Engineer: The target is the choice-of-anchor D domain-containing protein from Caldicellulosiruptor morganii: MKSFRHNQHKQKNVNFGTVSIGNTYKKTITISNSGSANLKISAATIGGTDTDEFSFEANKVINKILKPKEKISFNVILKPKTRGTKSAYITITSNDINKKSKITLSAKVK

The starting antibody Fv, numbered sequentially along each chain, is: VH: DVKLVESGGGLVKLGGSLKLSCAASGFIYVYPYMSWVRQTPEKRLELVAVINIALDETYYPDTVKGRFTISRDNAQNTLYLQMSSLKSEDTALYYCARIPPGGGKKANYWGQGTTLTVSS VL: DVVMTQTPLSLPVSLGDQASISCRSSQSLLHSGRNTYVHWYLQKPGQSPKLLIYKVSLRASGVPDRFSGSGSGTDFTLKISRVEAEDLGVYFCSQALEYPETFGGGTKLEIK

The predicted pose of the binder on its target:
């Protein structure tokens, strides 16, 4: 059997729940290599409609190489600006067989 | 800060083709959307193409669908607009832009534009 | 596509005047639980458009507080409380809720 790479993030959906304007909220995402060959993350982006209210620690993710069973963690940050339901997504691009993986971000701002 | 510089505009005959380029520099944001927006001689603004470079997804309004193609070169950080079957109504100043749907200055950048003139 | 109709097309003012620009959408931009993605841009002479107001009422970075936006549903307004020379140019509204993003026809703010 030839070696495989497998990008596995624990949270496919990151829900901040109900939050308030004026505060900053964080959640941690962990990416692990459950395969038997090195996993290289070549890009990480944030898209969707509410990208002005979400951010993430891109420098901890982009260009990282994970050996088998290695993990990395990074924060997603929400700074709410307006009331309403918020949505965005992070796309991780790697040399995994599923080259692009998506993490949805959501919140309801009161 | 991001700088966007368009080039490749010029005079083209009806039915002709032209490829516009947009060089991006100072790119420090991880925002994946890039757009082409044109401003007509009447000063109207019209979105003509969008690419989500993270998902390799594109969108075109019906007015240009099938005639315009947005693409990018990952190695050169360059956005393109390939235009064909050009019509007189395609005469415009073409901007390369990053226009997030949710707004916000950090991800809202426009170049200075490049002019396409379509002649008969 | 959503049509955004701006009025007036031309708005002559004296410096120090209050100015008001209207933008009406062809359909309601009200969505349950979601923001209204109506934006305002200023294009100064010889320049590209720059974001001024986003999500109806939020000022972009560096935009003075004499600019304010309001509205909901189909009717949106940009107000300038005291017009300065640097405010002259063409104002555009846009909507980015229904794809494709569409722009109003523009309002030229100019000195009487």
């Amino acid at each position: 059997m030839k070696s495989f790479r497998h990008n596995q993030h624990k949270q496919k959906n990151v829900n901040f729940g109900t939050v308030s304007i004026g505060n900053t909220y964080k959640k941690t995402i962990t990416i692990s290599n459950s395969g038997s060959a090195n996993l290289k993350i070549s890009a990480a982006t944030i898209g969707g409609t509410d990208t002005d209210e979400f951010s993430f620690e891109a420098n901890k993710v982009i260009n990282k190489i994970l050996k088998p069973k290695e993990k990395i963690s990074f924060n997603v940050i929400l700074k709410p600006k307006t009331r309403g339901t918020k949505s965005a997504y992070i796309t991780i691009t790697s040399n995994d067989i599923n080259k692009k993986s998506k993490i949805t971000l959501s919140a309801k701002v009161k | 800060d991001v700088k966007l510089v368009e080039s490749g505009g010029g005079l083209v005959k009806l039915g002709g083709s032209l490829k516009l380029s947009c060089a991006a520099s100072g790119f420090i944001y991880v925002y994946p959307y890039m757009s082409w927006v044109r401003q007509t001689p009447e000063k109207r603004l019209e979105l003509v193409a969008v690419i989500n470079i993270a998902l390799d997804e594109t969108y075109y309004p019906d007015t240009v669908k099938g005639r315009f193609t947005i693409s990018r070169d990952n190695a050169q950080n360059t956005l393109y607009l390939q235009m064909s079957s050009l019509k007189s109504e395609d005469t415009a100043l073409y901007y390369c832009a990053r226009i997030p749907p949710g707004g916000g200055k950090k991800a809202n950048y426009w170049g200075q534009g490049t002019t396409l003139t379509v002649s008969s | 596509d959503v049509v955004m109709t701006q009025t007036p097309l031309s708005l002559p003012v004296s410096l120090g005047d209050q100015a008001s620009i209207s933008c009406r959408s062809s359909q309601s931009l009200l969505h349950s639980g979601r923001n209204t993605y109506v934006h305002w841009y200023l294009q100064k002479p010889g320049q590209s458009p720059k974001l001024l107001i986003y999500k109806v009422s939020l000022r972009a970075s560096g935009v003075p507080d004499r600019f304010s936006g309001s509205g909901s549903g189909t009717d949106f307004t940009l107000k300038i409380s005291r017009v300065e020379a640097e405010d002259l140019g063409v104002y555009f509204c846009s909507q980015a809720l229904e794809y494709p993003e569409t722009f109003g026809g523009g309002t030229k703010l100019e000195i009487k």

Analyst: Every structure and effect on binding here is a computed estimate, and none is a measurement.

Engineer: The first round is light-chain G33H. This CDR-L1 glycine hydrogen-bonds through its backbone to target T85. In what direction, if any, would the change move binding?

Analyst: Downward, as predicted, and the complex has no reliable pose. Glycine may allow a close backbone approach that histidine obstructs. The starting design remains the current lead.

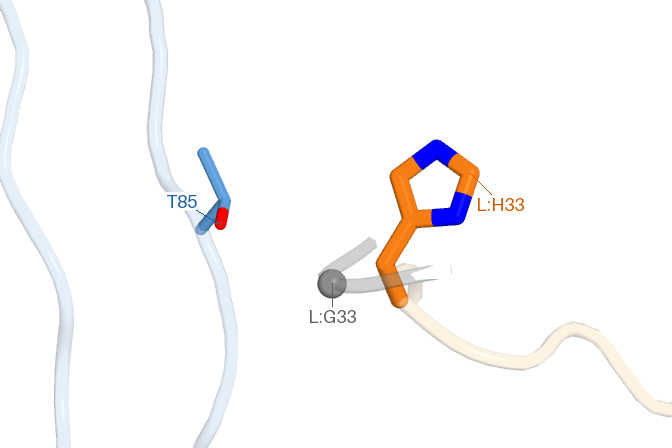
Light-chain G33H beside target T85, with the old side chain gray, the new one orange and target residues blue. Dashes in these pictures mark polar contacts in a single prediction; the text goes by what most predictions agree on, which may be fewer bonds.

Engineer: Next come heavy-chain Y33G and light-chain Y37K. Y33, in CDR-H1, rests on target G47 and hydrogen-bonds to Y89 and the G48 backbone. Y37, in CDR-L1, hydrogen-bonds to target D50. Does the target get a stronger partner?

Analyst: No, a far weaker one is predicted, with no dependable placement. Glycine removes a whole contacting side chain, and flexible lysine may replace tyrosine poorly even near an acid. Either could be responsible.

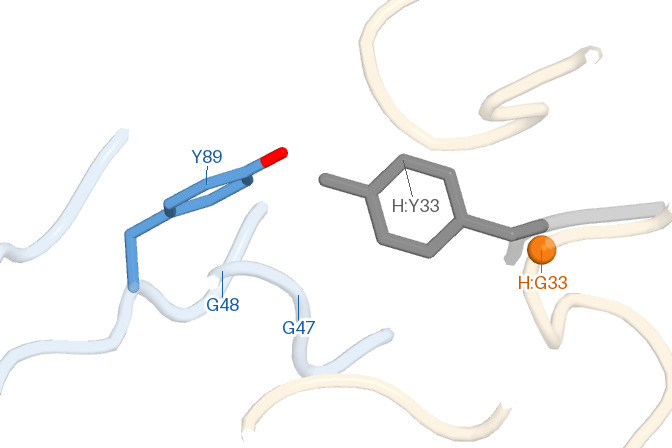
Heavy-chain Y33G, laid onto the earlier design's pose, with target G47, G48 and Y89.

Engineer: Heavy-chain K105, in CDR-H3, has no steady contact with the target. Would K105E make the binder better?

Analyst: Probably, yes. The modelled glutamate forms a salt bridge with target K81. Reversing the charge likely turns an unhelpful neighbor of that lysine into a partner. This becomes the current lead.

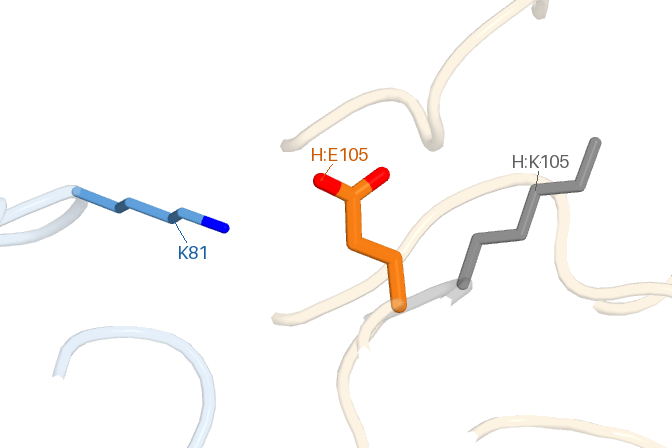
Heavy-chain K105E with target K81.

Engineer: Take heavy-chain Y29W with G104L. Y29, in CDR-H1, grazes target A44 and T45, while G104, in CDR-H3, grazes D52. Which way would binding move?

Analyst: Downward, in the prediction. Tryptophan finds no lasting contact, and leucine lies against D52. Heavy-chain I53 gains a backbone hydrogen bond to target K100, but heavy-chain A54 loses its packing on T45 and light-chain L58 on T82. The added bulk may shift the fit, though neither change is isolated.

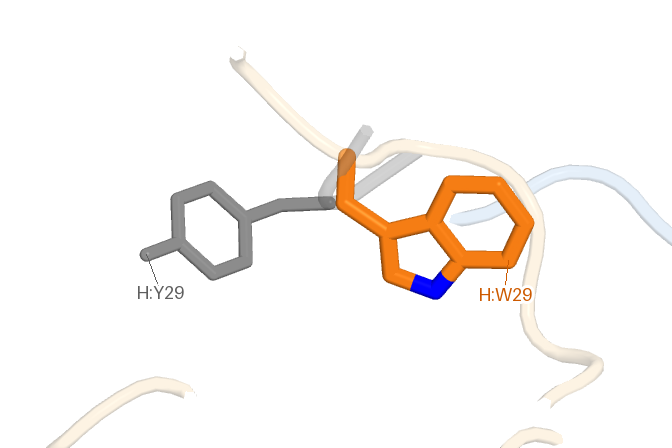
Heavy-chain Y29W, with no target residue close enough to draw.

Engineer: What about light-chain Y54L and L58H? Framework Y54 hydrogen-bonds to target K81, and L58, in CDR-L2, sits against K81 and T82. Is that a stronger partner than the current lead?

Analyst: No, it is expected to be weaker. Leucine only brushes D52, and histidine keeps just T82. New hydrogen bonds reach target D52 and T49, but light-chain N35 loses its bond to K86, and light-chain K55 its salt bridge to D52. Giving up both contacts with K81 may outweigh the gains.

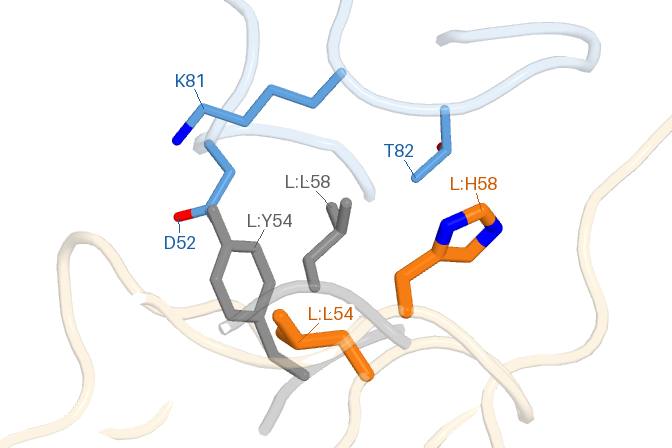
Light-chain Y54L and L58H with target D52, K81 and T82.

Engineer: Now heavy-chain Y33F and G103E. In the current lead, Y33 hydrogen-bonds to target Y89, and G103, in CDR-H3, lightly touches D52. Would these improve the binder?

Analyst: Probably not; it looks far worse, and the predicted pose is uncertain. Phenylalanine lacks the hydroxyl for that bond, while glutamate brings negative charge toward the target's acidic D50–E53 stretch. Both are plausible causes.

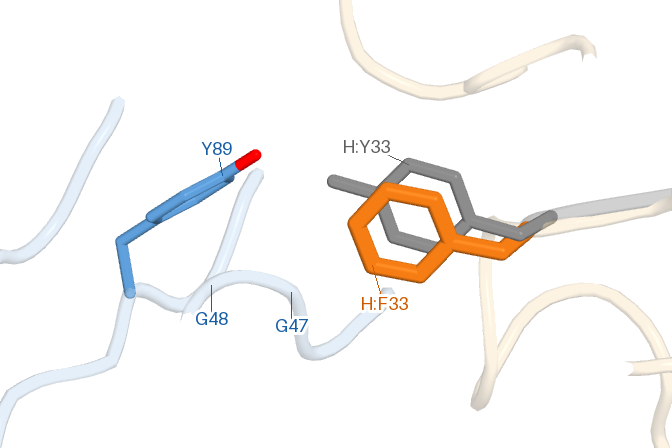
Heavy-chain Y33F with target G47, G48 and Y89.

Engineer: This round pairs heavy-chain A54Q with P101Q. A54, in CDR-H2, packs against target T45 and T91, and its backbone bonds to K100. P101, in CDR-H3, skims G48 and T49. Where would binding go?

Analyst: Predicted binding goes down. Q54 keeps those contacts and adds hydrogen bonds to T45, T93 and the T45 and T91 backbones. Q101 still only skims its neighbors, and heavy-chain L55 comes off target Y89. That lost packing, or a looser loop without proline, may cost more than the new bonds repay.

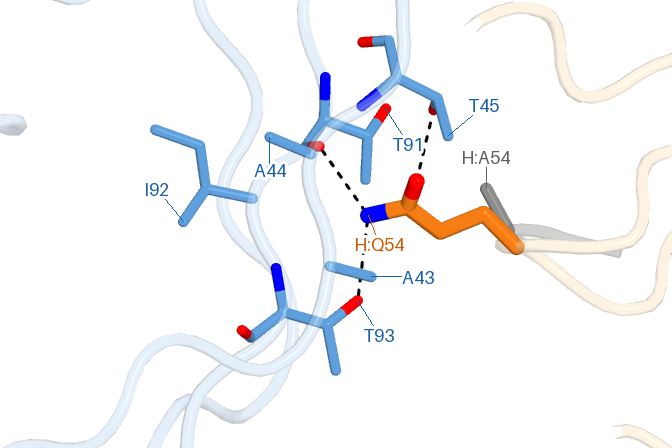
Heavy-chain A54Q with target A43, A44, T45, T91, I92 and T93.

Engineer: Consider heavy-chain V30N and G102N. V30, in CDR-H1, pairs backbones with target I46 and nestles against F56. G102, in CDR-H3, just reaches T49. Would the target gain a stronger partner?

Analyst: No, the prediction is a much weaker one, without a trustworthy pose. Polar asparagine probably suits the phenylalanine ring less than valine does, and replacing glycine may also strain CDR-H3.

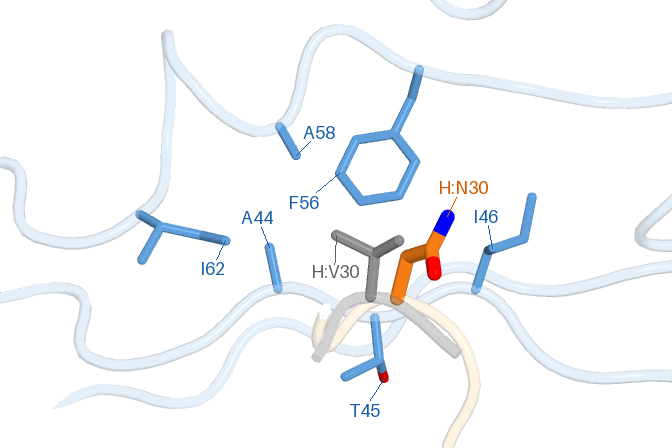
Heavy-chain V30N, laid onto the earlier design's pose, with target A44, T45, I46, F56, A58 and I62.

Engineer: And heavy-chain V30G with P32N? V30 has those same contacts with I46 and F56, and P32, also in CDR-H1, leans on target T45. Is the binder better?

Analyst: Probably not; it looks far worse and cannot be placed with confidence. Valine and proline both offer nonpolar surface and restrict the backbone, so losing them may unsettle the pairing with the target's strand. Their separate roles are unresolved.

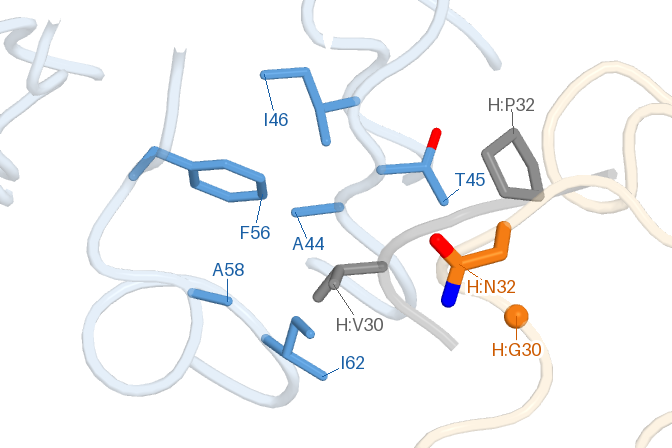
Heavy-chain V30G and P32N, laid onto the earlier design's pose, with target A44, T45, I46, F56, A58 and I62.

Engineer: Next are heavy-chain A107G, in CDR-H3, and light-chain A96V, in CDR-L3. Neither alanine holds a contact with the target. How, if at all, would binding move?

Analyst: Upward, by prediction, so both join the current lead. Neither new residue engages the target steadily. Light-chain N35 gains a hydrogen bond to the target's R83 backbone, while light-chain L58 leaves K81. The loops may settle differently, but the contacts do not say which change helps.

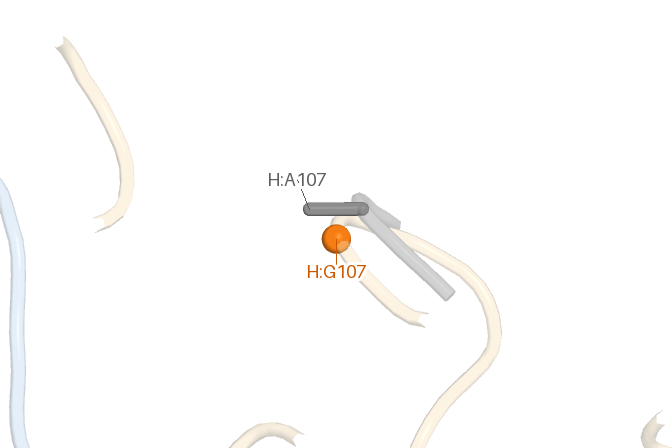
Heavy-chain A107G, with no target residue near enough to draw.

Engineer: Suppose heavy-chain Y33F comes with N52K. Y33 hydrogen-bonds to target Y89 and the G48 backbone, and N52, in CDR-H2, also bonds to Y89. Does that give a stronger partner?

Analyst: No, a far weaker one is expected, and no convincing pose emerges. The pair probably dismantles the hydrogen bonding around Y89. Both rounds with Y33F suggest the hydroxyl matters, although each includes a second change.

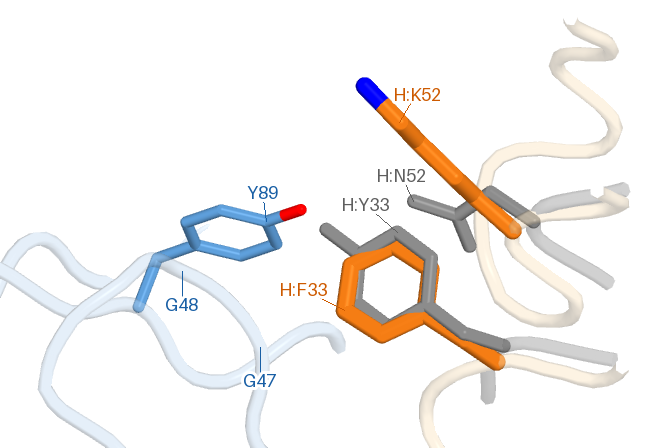
Heavy-chain Y33F and N52K with target G47, G48 and Y89.

Engineer: Heavy-chain M34, in CDR-H1, and light-chain A60, in CDR-L2, have no lasting target contacts. Would M34L with A60V make the binder better?

Analyst: Probably, yes, and both carry into the current lead. The new residues still make no steady contact, but light-chain Y54 now packs against target D52 in the model. Better support beneath the loops is a possible reason, though the contacts cannot establish it.

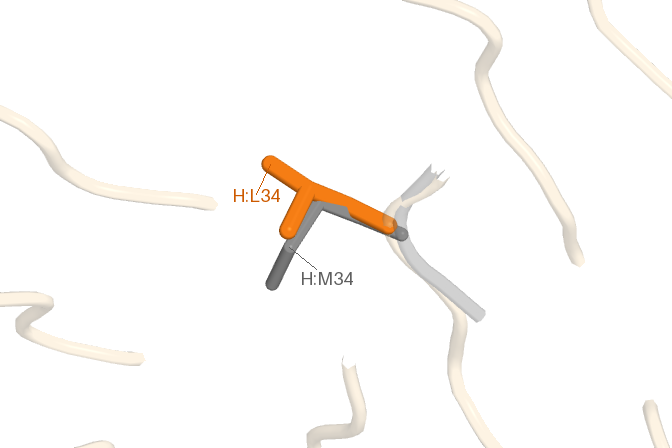
Heavy-chain M34L, with no target residue within drawing range.

Engineer: Here is heavy-chain Y29T alone. The tyrosine makes glancing contact with target A44 and T45. In what direction would binding move?

Analyst: In no direction; predicted binding stays about level. Threonine has no steady contact, which suggests the ring contributes little. The current lead keeps tyrosine.

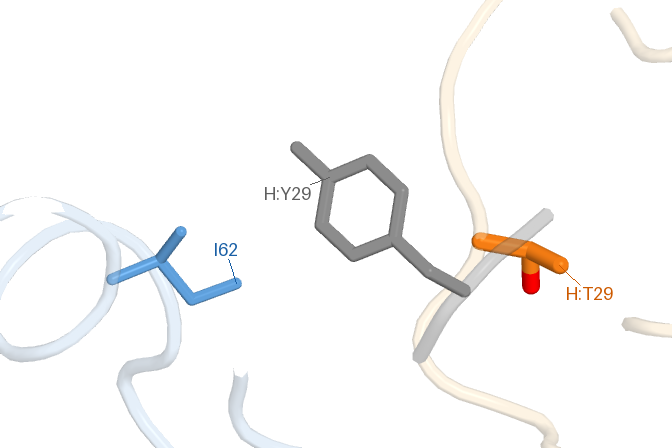
Heavy-chain Y29T with target I62.

Engineer: Then heavy-chain G104P, where the glycine only brushes target D52. Is this a stronger partner than the current lead?

Analyst: No, it is predicted to be much weaker. Proline presses against D52, as leucine did. Both put nonpolar bulk beside an acid and restrict a flexible loop, which may be why glycine fares better.

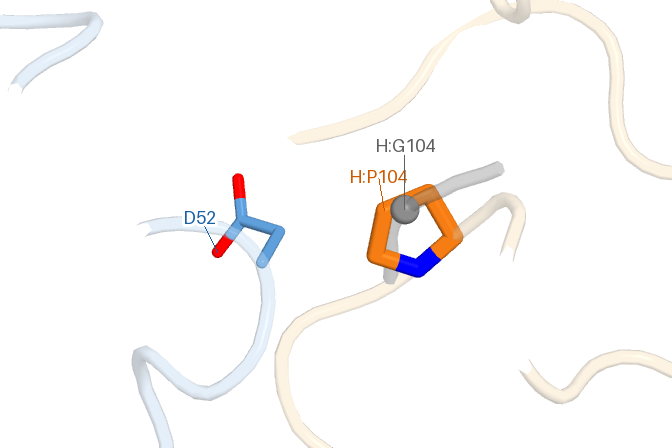
Heavy-chain G104P with target D52.

Engineer: Which design comes out best overall?

Analyst: The one with heavy-chain M34L, K105E and A107G, plus light-chain A60V and A96V. It is predicted to bind far better than the start, with a confident interface: VH: DVKLVESGGGLVKLGGSLKLSCAASGFIYVYPYLSWVRQTPEKRLELVAVINIALDETYYPDTVKGRFTISRDNAQNTLYLQMSSLKSEDTALYYCARIPPGGGEKGNYWGQGTTLTVSS VL: DVVMTQTPLSLPVSLGDQASISCRSSQSLLHSGRNTYVHWYLQKPGQSPKLLIYKVSLRVSGVPDRFSGSGSGTDFTLKISRVEAEDLGVYFCSQVLEYPETFGGGTKLEIK

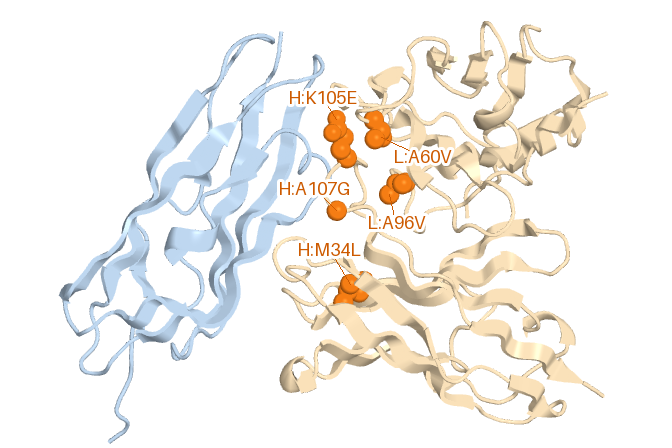
The whole final complex, with the target pale blue, the binder pale orange and side chains that differ from the start as orange spheres.

Engineer: What does this target want from a binder?

Analyst: On the heavy chain, the predictions favor nonpolar V30 and P32 along target T45–G47, with V30 against F56. Target Y89 takes hydrogen bonds from Y33 and N52 and packing from L55. Acids suit the target's lysines: heavy-chain D56 pairs with K100, and E105, the only gain from a single change, reaches K81 when introduced.

On the light chain, they favor glycine at 33 against target T85, and polar N35 for T82, R83 and K86. Tyrosines 37 and 54 bond to target D50 and K81, L58 packs on T82, and positive K55 meets D52 and E53.

They disfavor bulk at light-chain 33, replacing heavy-chain glycines 102–104, and stripping the contacting tyrosines of their hydroxyls, though much of that evidence comes from paired changes. Extra hydrogen bonds alone do not ensure a predicted gain, while modest changes behind the contact surface can bring one.